# Fitting a Helical Minibinder to a DUF2147 Domain

A binder that covers a chemically mixed surface must bury nonpolar groups while leaving polar ones with partners or access to water. The site on this DUF2147 domain-containing protein from Actinomycetota posed that problem, since its strands and loops presented aromatic rings alongside asparagines, glutamates and arginines.

Target sequence: MLVAALATASLALAGGKPKEGWGADSSFIGRYHVKVTQPGDAGVRGGELTMFIQEEFPGSEEPAGILNLRTKTNNDVVYLKELKRQGARRTAIVKGGSFLGPTIGNFKATMKKPGVLVGRVATKGLGTVRATFHRFSTKPTQ

Starting binder: METARDIRFLEILLEVLEFTLSMADTETPRELREEGYSPEEVEEFVAQFKAQIEGQIAGTKALLELFRARLAEEERRRAERQ

Predicted complex (target, then binder):
Amino acid sequence: MLVAALATASLALAGGKPKEGWGADSSFIGRYHVKVTQPGDAGVRGGELTMFIQEEFPGSEEPAGILNLRTKTNNDVVYLKELKRQGARRTAIVKGGSFLGPTIGNFKATMKKPGVLVGRVATKGLGTVRATFHRFSTKPTQ
Amino acid sequence: METARDIRFLEILLEVLEFTLSMADTETPRELREEGYSPEEVEEFVAQFKAQIEGQIAGTKALLELFRARLAEEERRRAERQ
Repeated sequence: MLVAALATASLALAGGKPKEGWGADSSFIGRYHVKVTQPGDAGVRGGELTMFIQEEFPGSEEPAGILNLRTKTNNDVVYLKELKRQGARRTAIVKGGSFLGPTIGNFKATMKKPGVLVGRVATKGLGTVRATFHRFSTKPTQ
Repeated sequence: METARDIRFLEILLEVLEFTLSMADTETPRELREEGYSPEEVEEFVAQFKAQIEGQIAGTKALLELFRARLAEEERRRAERQ
């Protein structure tokens, strides 16, 4: 334990450890209800956030997310990639159209307590949508 | 390599969409009623919402089939080179 921590610390950068797989930090994984506090230009009324780990190659785990947002008649899906953590702060780039699509915005949130995030997603199409995110499952899938 | 990663992402997306569809007859009408829409409006909006999700599910399944076939071909080619 301590020996592994010392080896990791020797590679640490300001604001945290070198990029490692999110598998060791499972505190974000799961499904969250989106409780909208500011609906943005698109009029978002609710949604779900699913956070999970995907493997880019053996031994390299990348956190990712799917933010499913509901407006009056549309189901909008945006994709969170390049998730980063610094203490309670969480950030990601937002991709649209598909998970392989262009970067269209950003996601920023603060973990207020276990299973509760407060933050926003901002894209040209949505505007700025502010919400709280309340985890209801620690599994990203059924 | 990337094909397998993309398949996993699409599998999770499909489960998200299917979860959303499974709740469309409960959460969606409740949310719309809370916004003050009439029962007739709620019924119409729920129908439009479900149709869009069903299209998204169909599209995701089509992409999964494509990527799975691509992965199988990649594996077949690798085996033939041995």

The 82-residue binder met the site with two helices and a connecting loop. Each trial introduced one mutation into the running best, initially the starting binder. All structures were predicted, and each effect was inferred by comparing modelled interfaces rather than measured.

## 1. p.Leu17Asn

Per the model, binding fell sharply after p.Leu17Asn. The binder's Leu17, in helix 1, had only grazed target Asn68, Asn75 and Val77, yet the variant could not be placed reliably. Leucine may have supported the binder's own helical packing, a role that polar asparagine fills poorly.

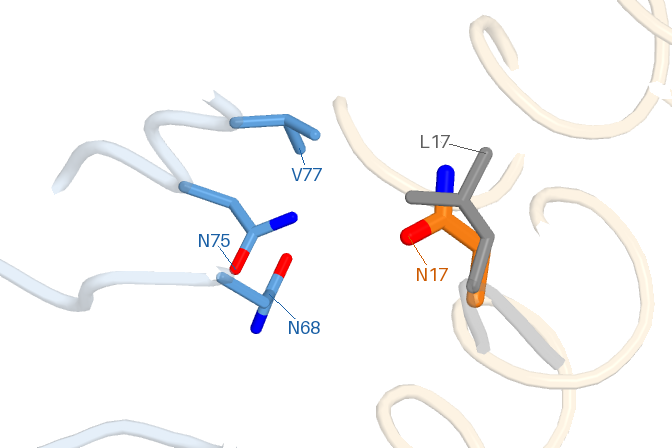
The p.Leu17Asn variant is overlaid on the earlier pose, with the old side chain gray, the new one orange, and target Asn68, Asn75 and Val77 blue. Throughout, dashed lines are the polar contacts of just the one model drawn; some don't hold up in repeat predictions, and the text doesn't count them.

## 2. p.Glu15Pro

With p.Glu15Pro, binding was expected to decrease relative to the running best. Glu15 of helix 1 had rested against target Thr141 and hydrogen-bonded to the backbone of target Gln142. Proline kept neither contact, and binder Ile12 also lost Thr141. Lacking a backbone amide hydrogen, proline may have disturbed the helix as well.

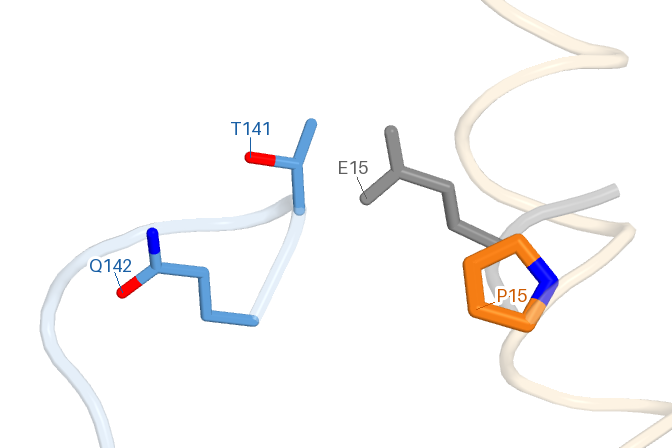
The p.Glu15Pro site is shown with target Thr141 and Gln142.

## 3. p.Asp6Phe

Owing to p.Asp6Phe, the predicted complex weakened greatly. Asp6, early in helix 1, had lain against target Phe99. A second aromatic ring might seem a natural partner, but no dependable binding arrangement emerged, and the contacts did not reveal why.

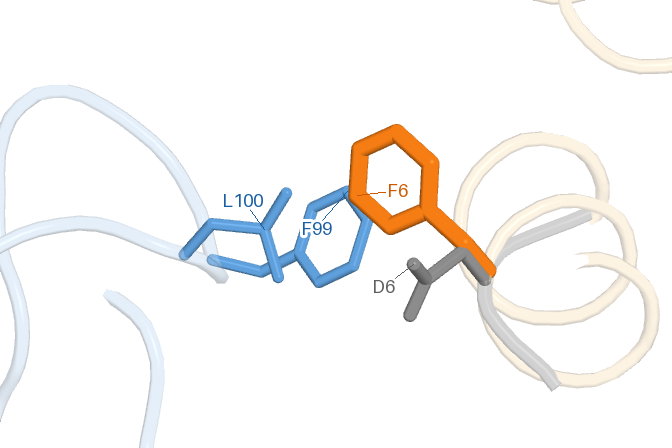
The p.Asp6Phe variant is overlaid on the earlier pose beside target Phe99 and Leu100.

## 4. p.Tyr37Ser

What p.Tyr37Ser produced was weaker predicted binding. Tyr37, in the binder's loop, had leaned on target Lys72, whereas serine made no lasting contact. The salt bridge from binder Glu31 to target Arg45 also disappeared. Serine was probably too short to replace a ring lying along the lysine chain.

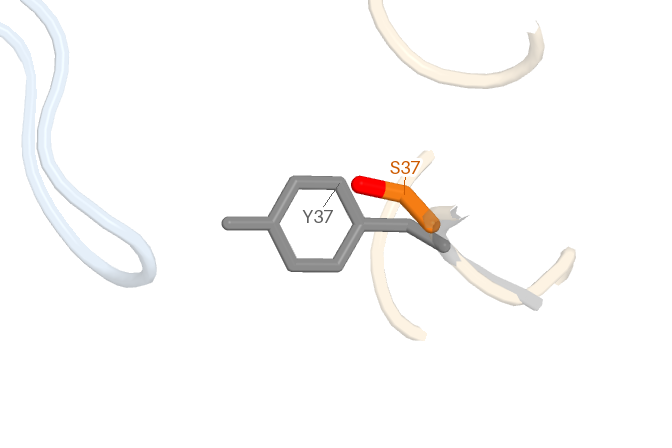
The p.Tyr37Ser site is shown with the old binder overlaid on the new pose.

## 5. p.Ile12Leu

When p.Ile12Leu was introduced, modelled binding declined. Ile12 of helix 1 had touched target Phe52, Ile66 and Thr141; leucine kept only Phe52 and added target Gln54. The binder shifted, and its Phe9 lost target Ile66. Because the two side chains are isomers, the position of the branch appeared to matter more than size.

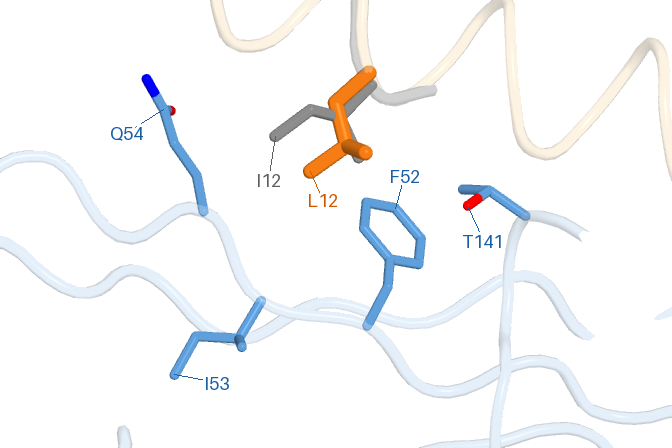
The p.Ile12Leu site is shown near target Phe52, Gln54 and Thr141, with the old binder overlaid on the new pose.

## 6. p.Ile53Arg

As a result of p.Ile53Arg, much predicted affinity was lost. The binder's Ile53, in helix 2, had sat against target Asn75, and with arginine the model found no convincing placement. A long, charged side chain may have been hard to accommodate where a compact nonpolar one had fitted.

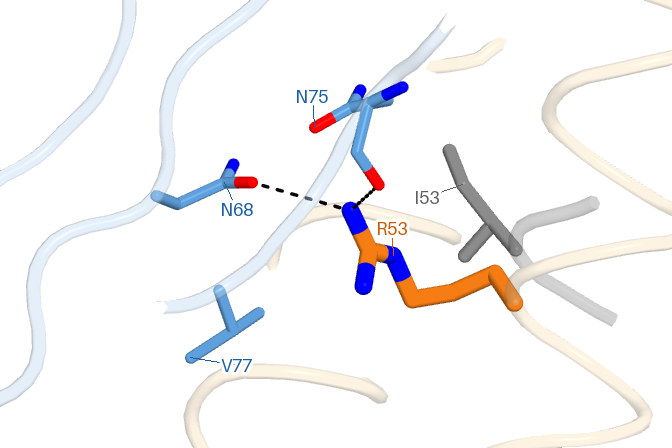
The p.Ile53Arg site is shown with target Asn68, Asn75 and Val77.

## 7. p.Val16Pro

According to the model, binding dropped steeply after p.Val16Pro. Binder Val16 had contacted Thr50, Ile66 and Asn68 on the target's strands, but the variant's position on the target was uncertain. Proline probably distorted helix 1 where it crossed those strands.

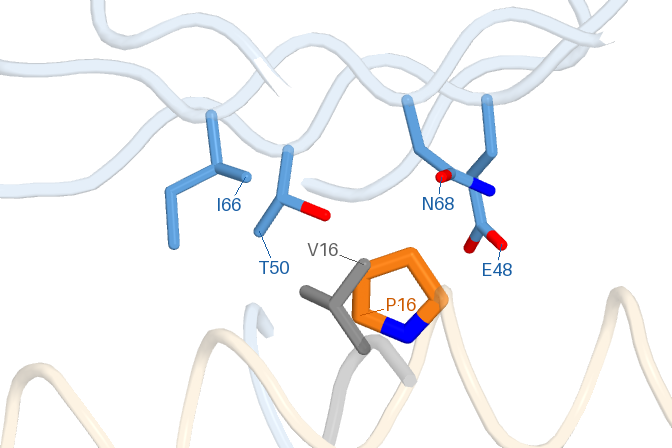
Target Glu48, Thr50, Ile66 and Asn68 are drawn beside p.Val16Pro.

## 8. p.Thr20Ser

With p.Thr20Ser, binding was expected to increase, and the variant became the running best. Thr20 of helix 1 had merely brushed target Glu48, Asn68 and Asn75, whereas serine hydrogen-bonded to both asparagines. Binder Phe49 also gained contact with target Thr73. Removing threonine's methyl group plausibly freed the hydroxyl to turn toward the two amides.

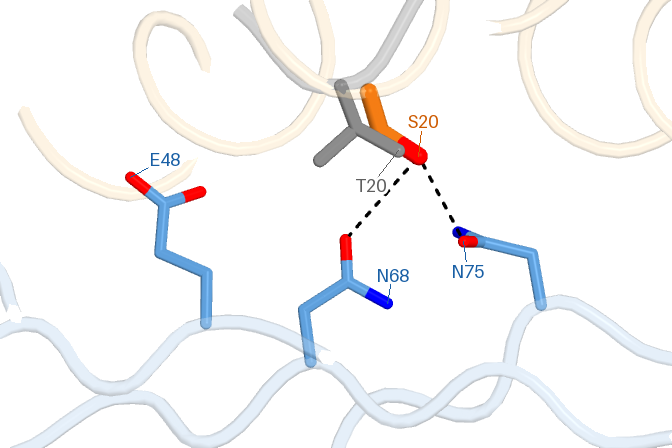
The p.Thr20Ser site is shown with target Glu48, Asn68 and Asn75.

## 9. p.Glu35Asp

Owing to p.Glu35Asp, the modelled complex weakened. Glu35, at the end of helix 1, had scarcely reached target Arg45. Aspartate formed a salt bridge with that arginine, but binder Glu31 lost its own bridge to it. The new ion pair apparently did not make up for the old one.

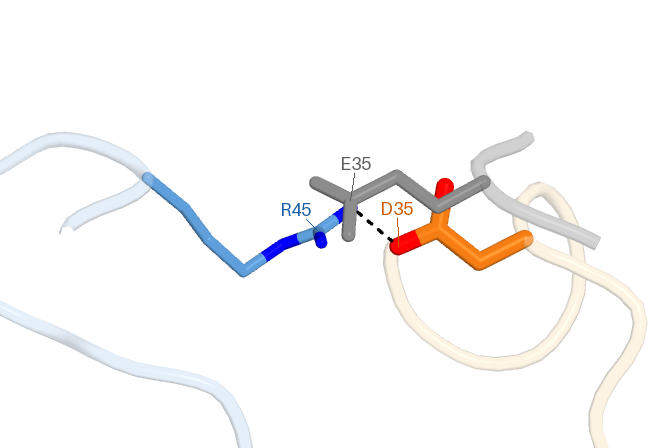
Target Arg45 is drawn beside p.Glu35Asp.

## 10. p.Gln56Leu

What p.Gln56Leu produced was far weaker predicted binding. Gln56 of helix 2 had hydrogen-bonded to both the backbone and side chain of target Asn75. Leucine only skimmed target Val77, and binder Ser20 lost its bond to Asn75 too. Depriving that asparagine of polar partners was the likely cost.

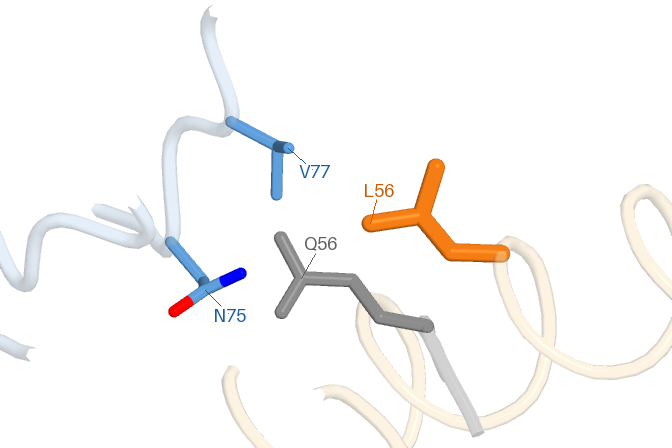
The p.Gln56Leu site is shown with target Asn75 and Val77.

## 11. p.Phe45Gln

When p.Phe45Gln was introduced, predicted binding held about steady, and the mutation was not retained. Phe45 of helix 2 had pressed against target Lys72, while glutamine touched it and target Thr73 only lightly. Binder Gln48 and Gln52 gained hydrogen bonds to the Thr73 backbone, perhaps offsetting the lost packing.

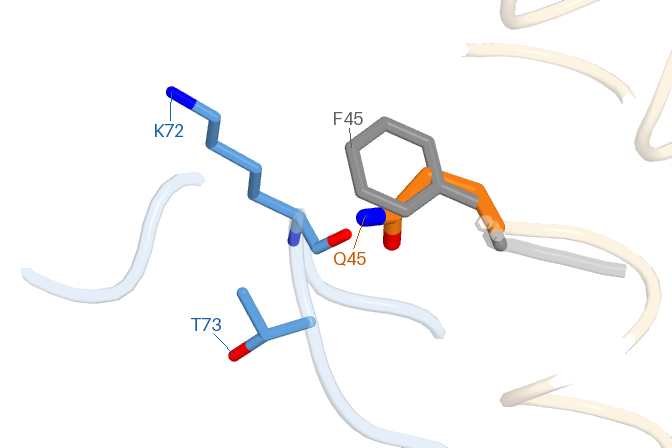
Target Lys72 and Thr73 are drawn beside p.Phe45Gln.

## 12. p.Met1Ser

As a result of p.Met1Ser, predicted affinity was gained, and the mutation joined p.Thr20Ser in the running best. The binder's terminal methionine had made no persistent contact, whereas Ser1 formed a backbone-to-backbone hydrogen bond with target Glu56. Since that bond did not use the hydroxyl, the smaller residue may simply have let the terminus approach.

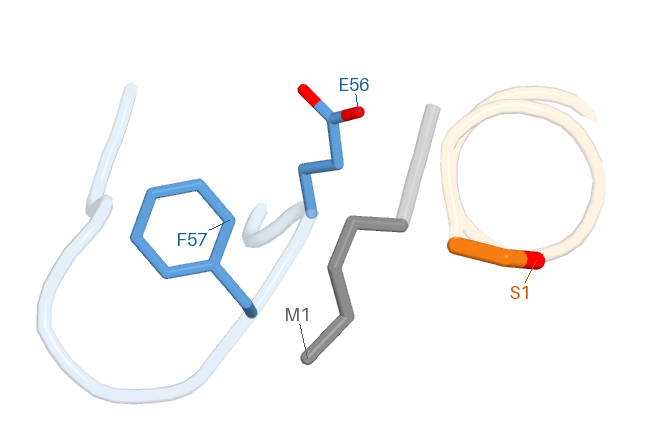
The p.Met1Ser site is shown with target Glu56 and Phe57.

## 13. p.Phe49Leu

Per the model, binding rose after p.Phe49Leu, which was added to the running best. Phe49 of helix 2 had covered target Arg70, Lys72, Thr73 and Asn74; leucine traded Lys72 for Asn75. New hydrogen bonds joined binder Ser20 to target Arg70 and binder Tyr37 to target Lys72, although binder Ser1 lost its backbone bond. Less bulk may have allowed neighbouring polar groups to meet.

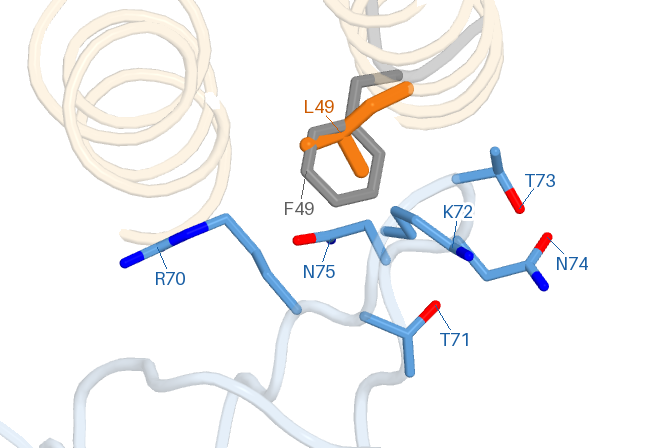
Target residues Arg70 through Asn75 are drawn beside p.Phe49Leu.

## 14. p.Gln56Met

With p.Gln56Met, binding was expected to decrease greatly. Methionine settled against target Val77 but gave up both of glutamine's hydrogen bonds to target Asn75, and binder Ser20 lost its bond to target Arg70. As with leucine here, a nonpolar side chain seemed a poor substitute for an amide that can both donate and accept hydrogen bonds.

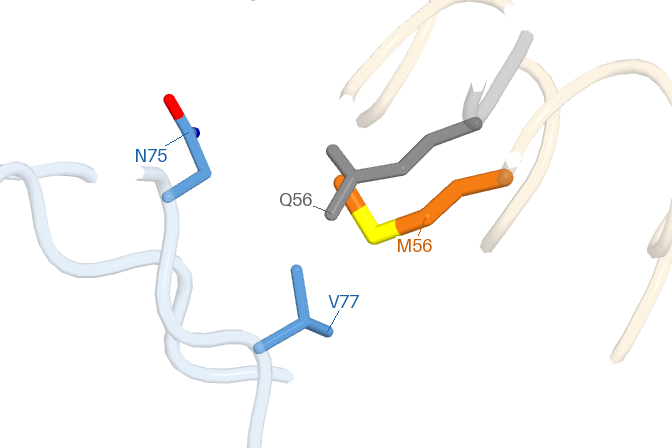
The p.Gln56Met site is shown with target Asn75 and Val77.

## 15. p.Ser20Thr

Owing to the reversion p.Ser20Thr, the predicted complex weakened. Binder Ser20 had hydrogen-bonded to target Asn68, Arg70 and Asn75, but threonine kept only the bond to Asn68. The bond from binder Tyr37 to target Lys72 also vanished. Serine had now been favored in two backgrounds, supporting the inference that the methyl group hindered the hydroxyl.

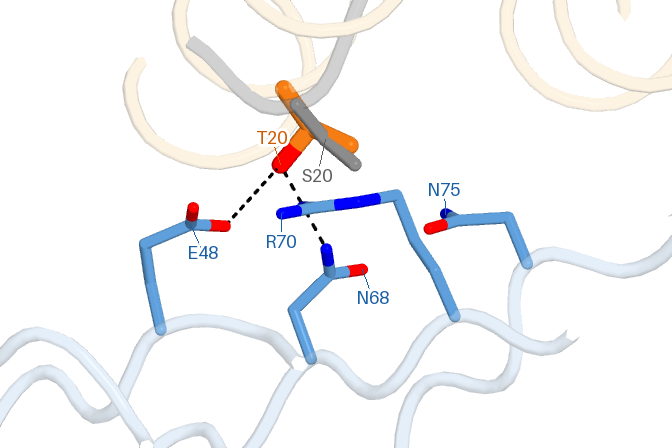
Target Glu48, Asn68, Arg70 and Asn75 are drawn beside p.Ser20Thr.

## 16. p.Leu13Ile

What p.Leu13Ile produced was essentially unaltered predicted binding, so leucine stayed. Both residues at this helix 1 position contacted target Ile66, and isoleucine also reached target Tyr79. Unlike binder position 12, this one appeared to tolerate either branching pattern.

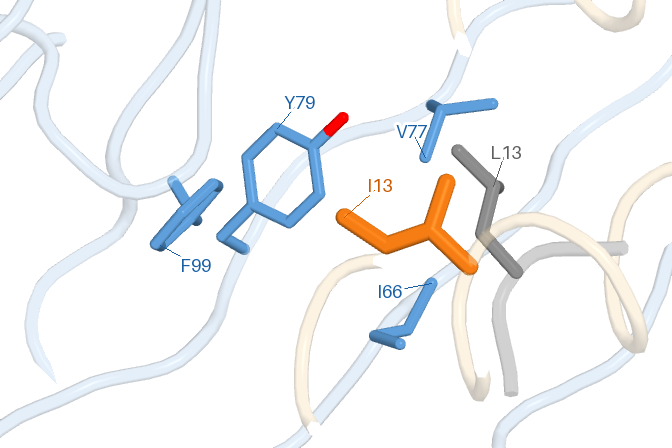
The p.Leu13Ile site is shown with target Ile66, Val77, Tyr79 and Phe99.

## 17. p.Leu49Gln

When p.Leu49Gln was introduced, modelled binding stayed roughly level, and the running best was unchanged. Glutamine kept leucine's contacts with target Thr73 and Asn74, lost Arg70 and Asn75, and hydrogen-bonded to the backbone of target Thr71. In the binder, Ser1 regained its backbone bond while Ser20 and Tyr37 each lost a hydrogen bond. These gains and losses seemingly cancelled.

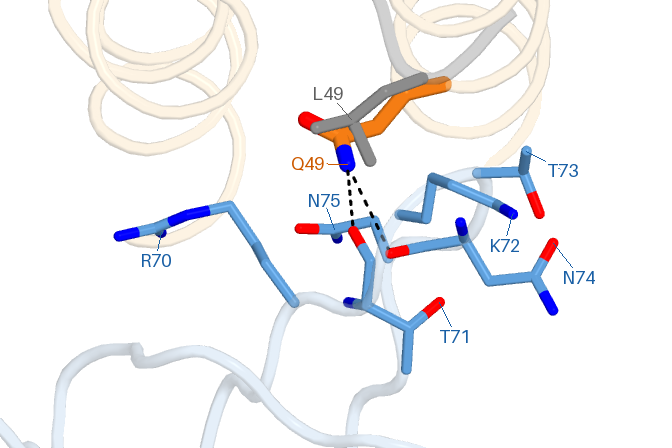
Target residues Arg70 through Asn75 are drawn beside p.Leu49Gln.

## 18. p.Tyr37Trp

As a result of p.Tyr37Trp, a great deal of predicted affinity was lost. Binder Tyr37 had offered target Lys72 both packing and a hydrogen bond, whereas tryptophan made only a glancing contact with target Arg45. Binder Leu32 also lost Lys72, and binder Glu31 lost its bridge to Arg45. Together with the serine variant, this suggested a need for tyrosine's particular size and shape.

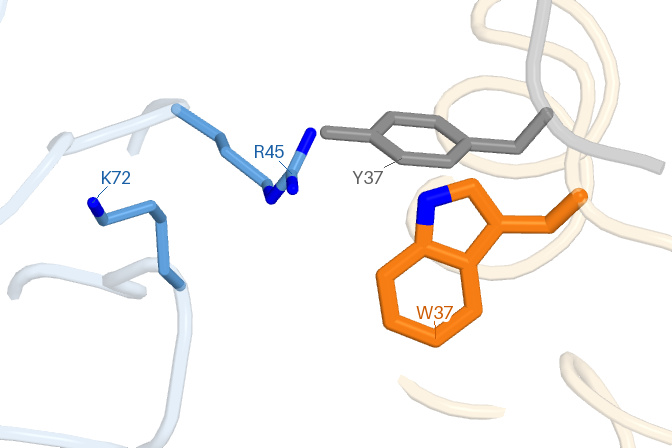
The p.Tyr37Trp site is shown with target Arg45 and Lys72.

## The resulting design

The overall best carried p.Met1Ser/p.Thr20Ser/p.Phe49Leu. Its interface was modelled with confidence, and it was predicted to bind far better than the starting design.

Final binder: SETARDIRFLEILLEVLEFSLSMADTETPRELREEGYSPEEVEEFVAQLKAQIEGQIAGTKALLELFRARLAEEERRRAERQ

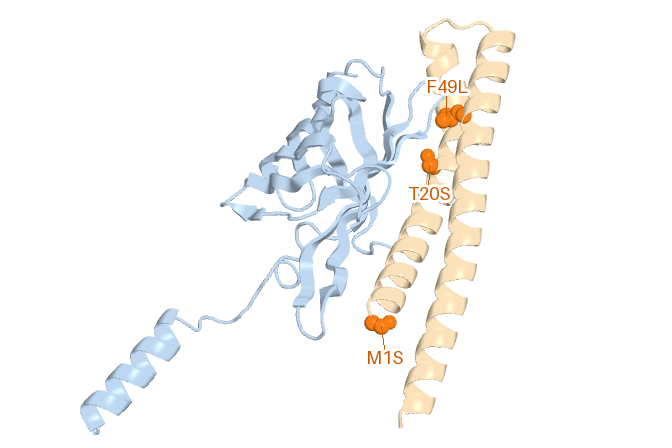
The final complex is shown with the target pale blue, the binder pale orange, and the side chains of p.Met1Ser/p.Thr20Ser/p.Phe49Leu as orange spheres.

## What the target wanted from a binder

The predictions favored well-placed polar partners for target Asn68, Arg70 and Asn75: a small hydroxyl at binder position 20 and a glutamine amide at 56. Nearby, binder position 49 did better with leucine than phenylalanine, and glutamine served about as well as leucine. Tyrosine at binder position 37 suited target Lys72, and glutamate was preferred to aspartate at 35, beside target Arg45. Serine helped at the binder's amino terminus, although its hydrogen bond did not persist.

Toward the target's nonpolar patch of Phe52, Ile66, Tyr79 and Phe99, the favored design presented Phe9, Ile12, Leu13 and Val16. Binder position 12 preferred isoleucine, 13 accepted either isomer, and 9 went untested.

Within the binder, the predictions argued against proline in the contact stretch of helix 1, nonpolar replacements for Gln56, and a much smaller or larger residue at 37. They also disfavored phenylalanine at 6, asparagine at 17 and arginine at 53. Overall, they favored intact helices whose compact nonpolar side chains left room for polar groups to reach the target.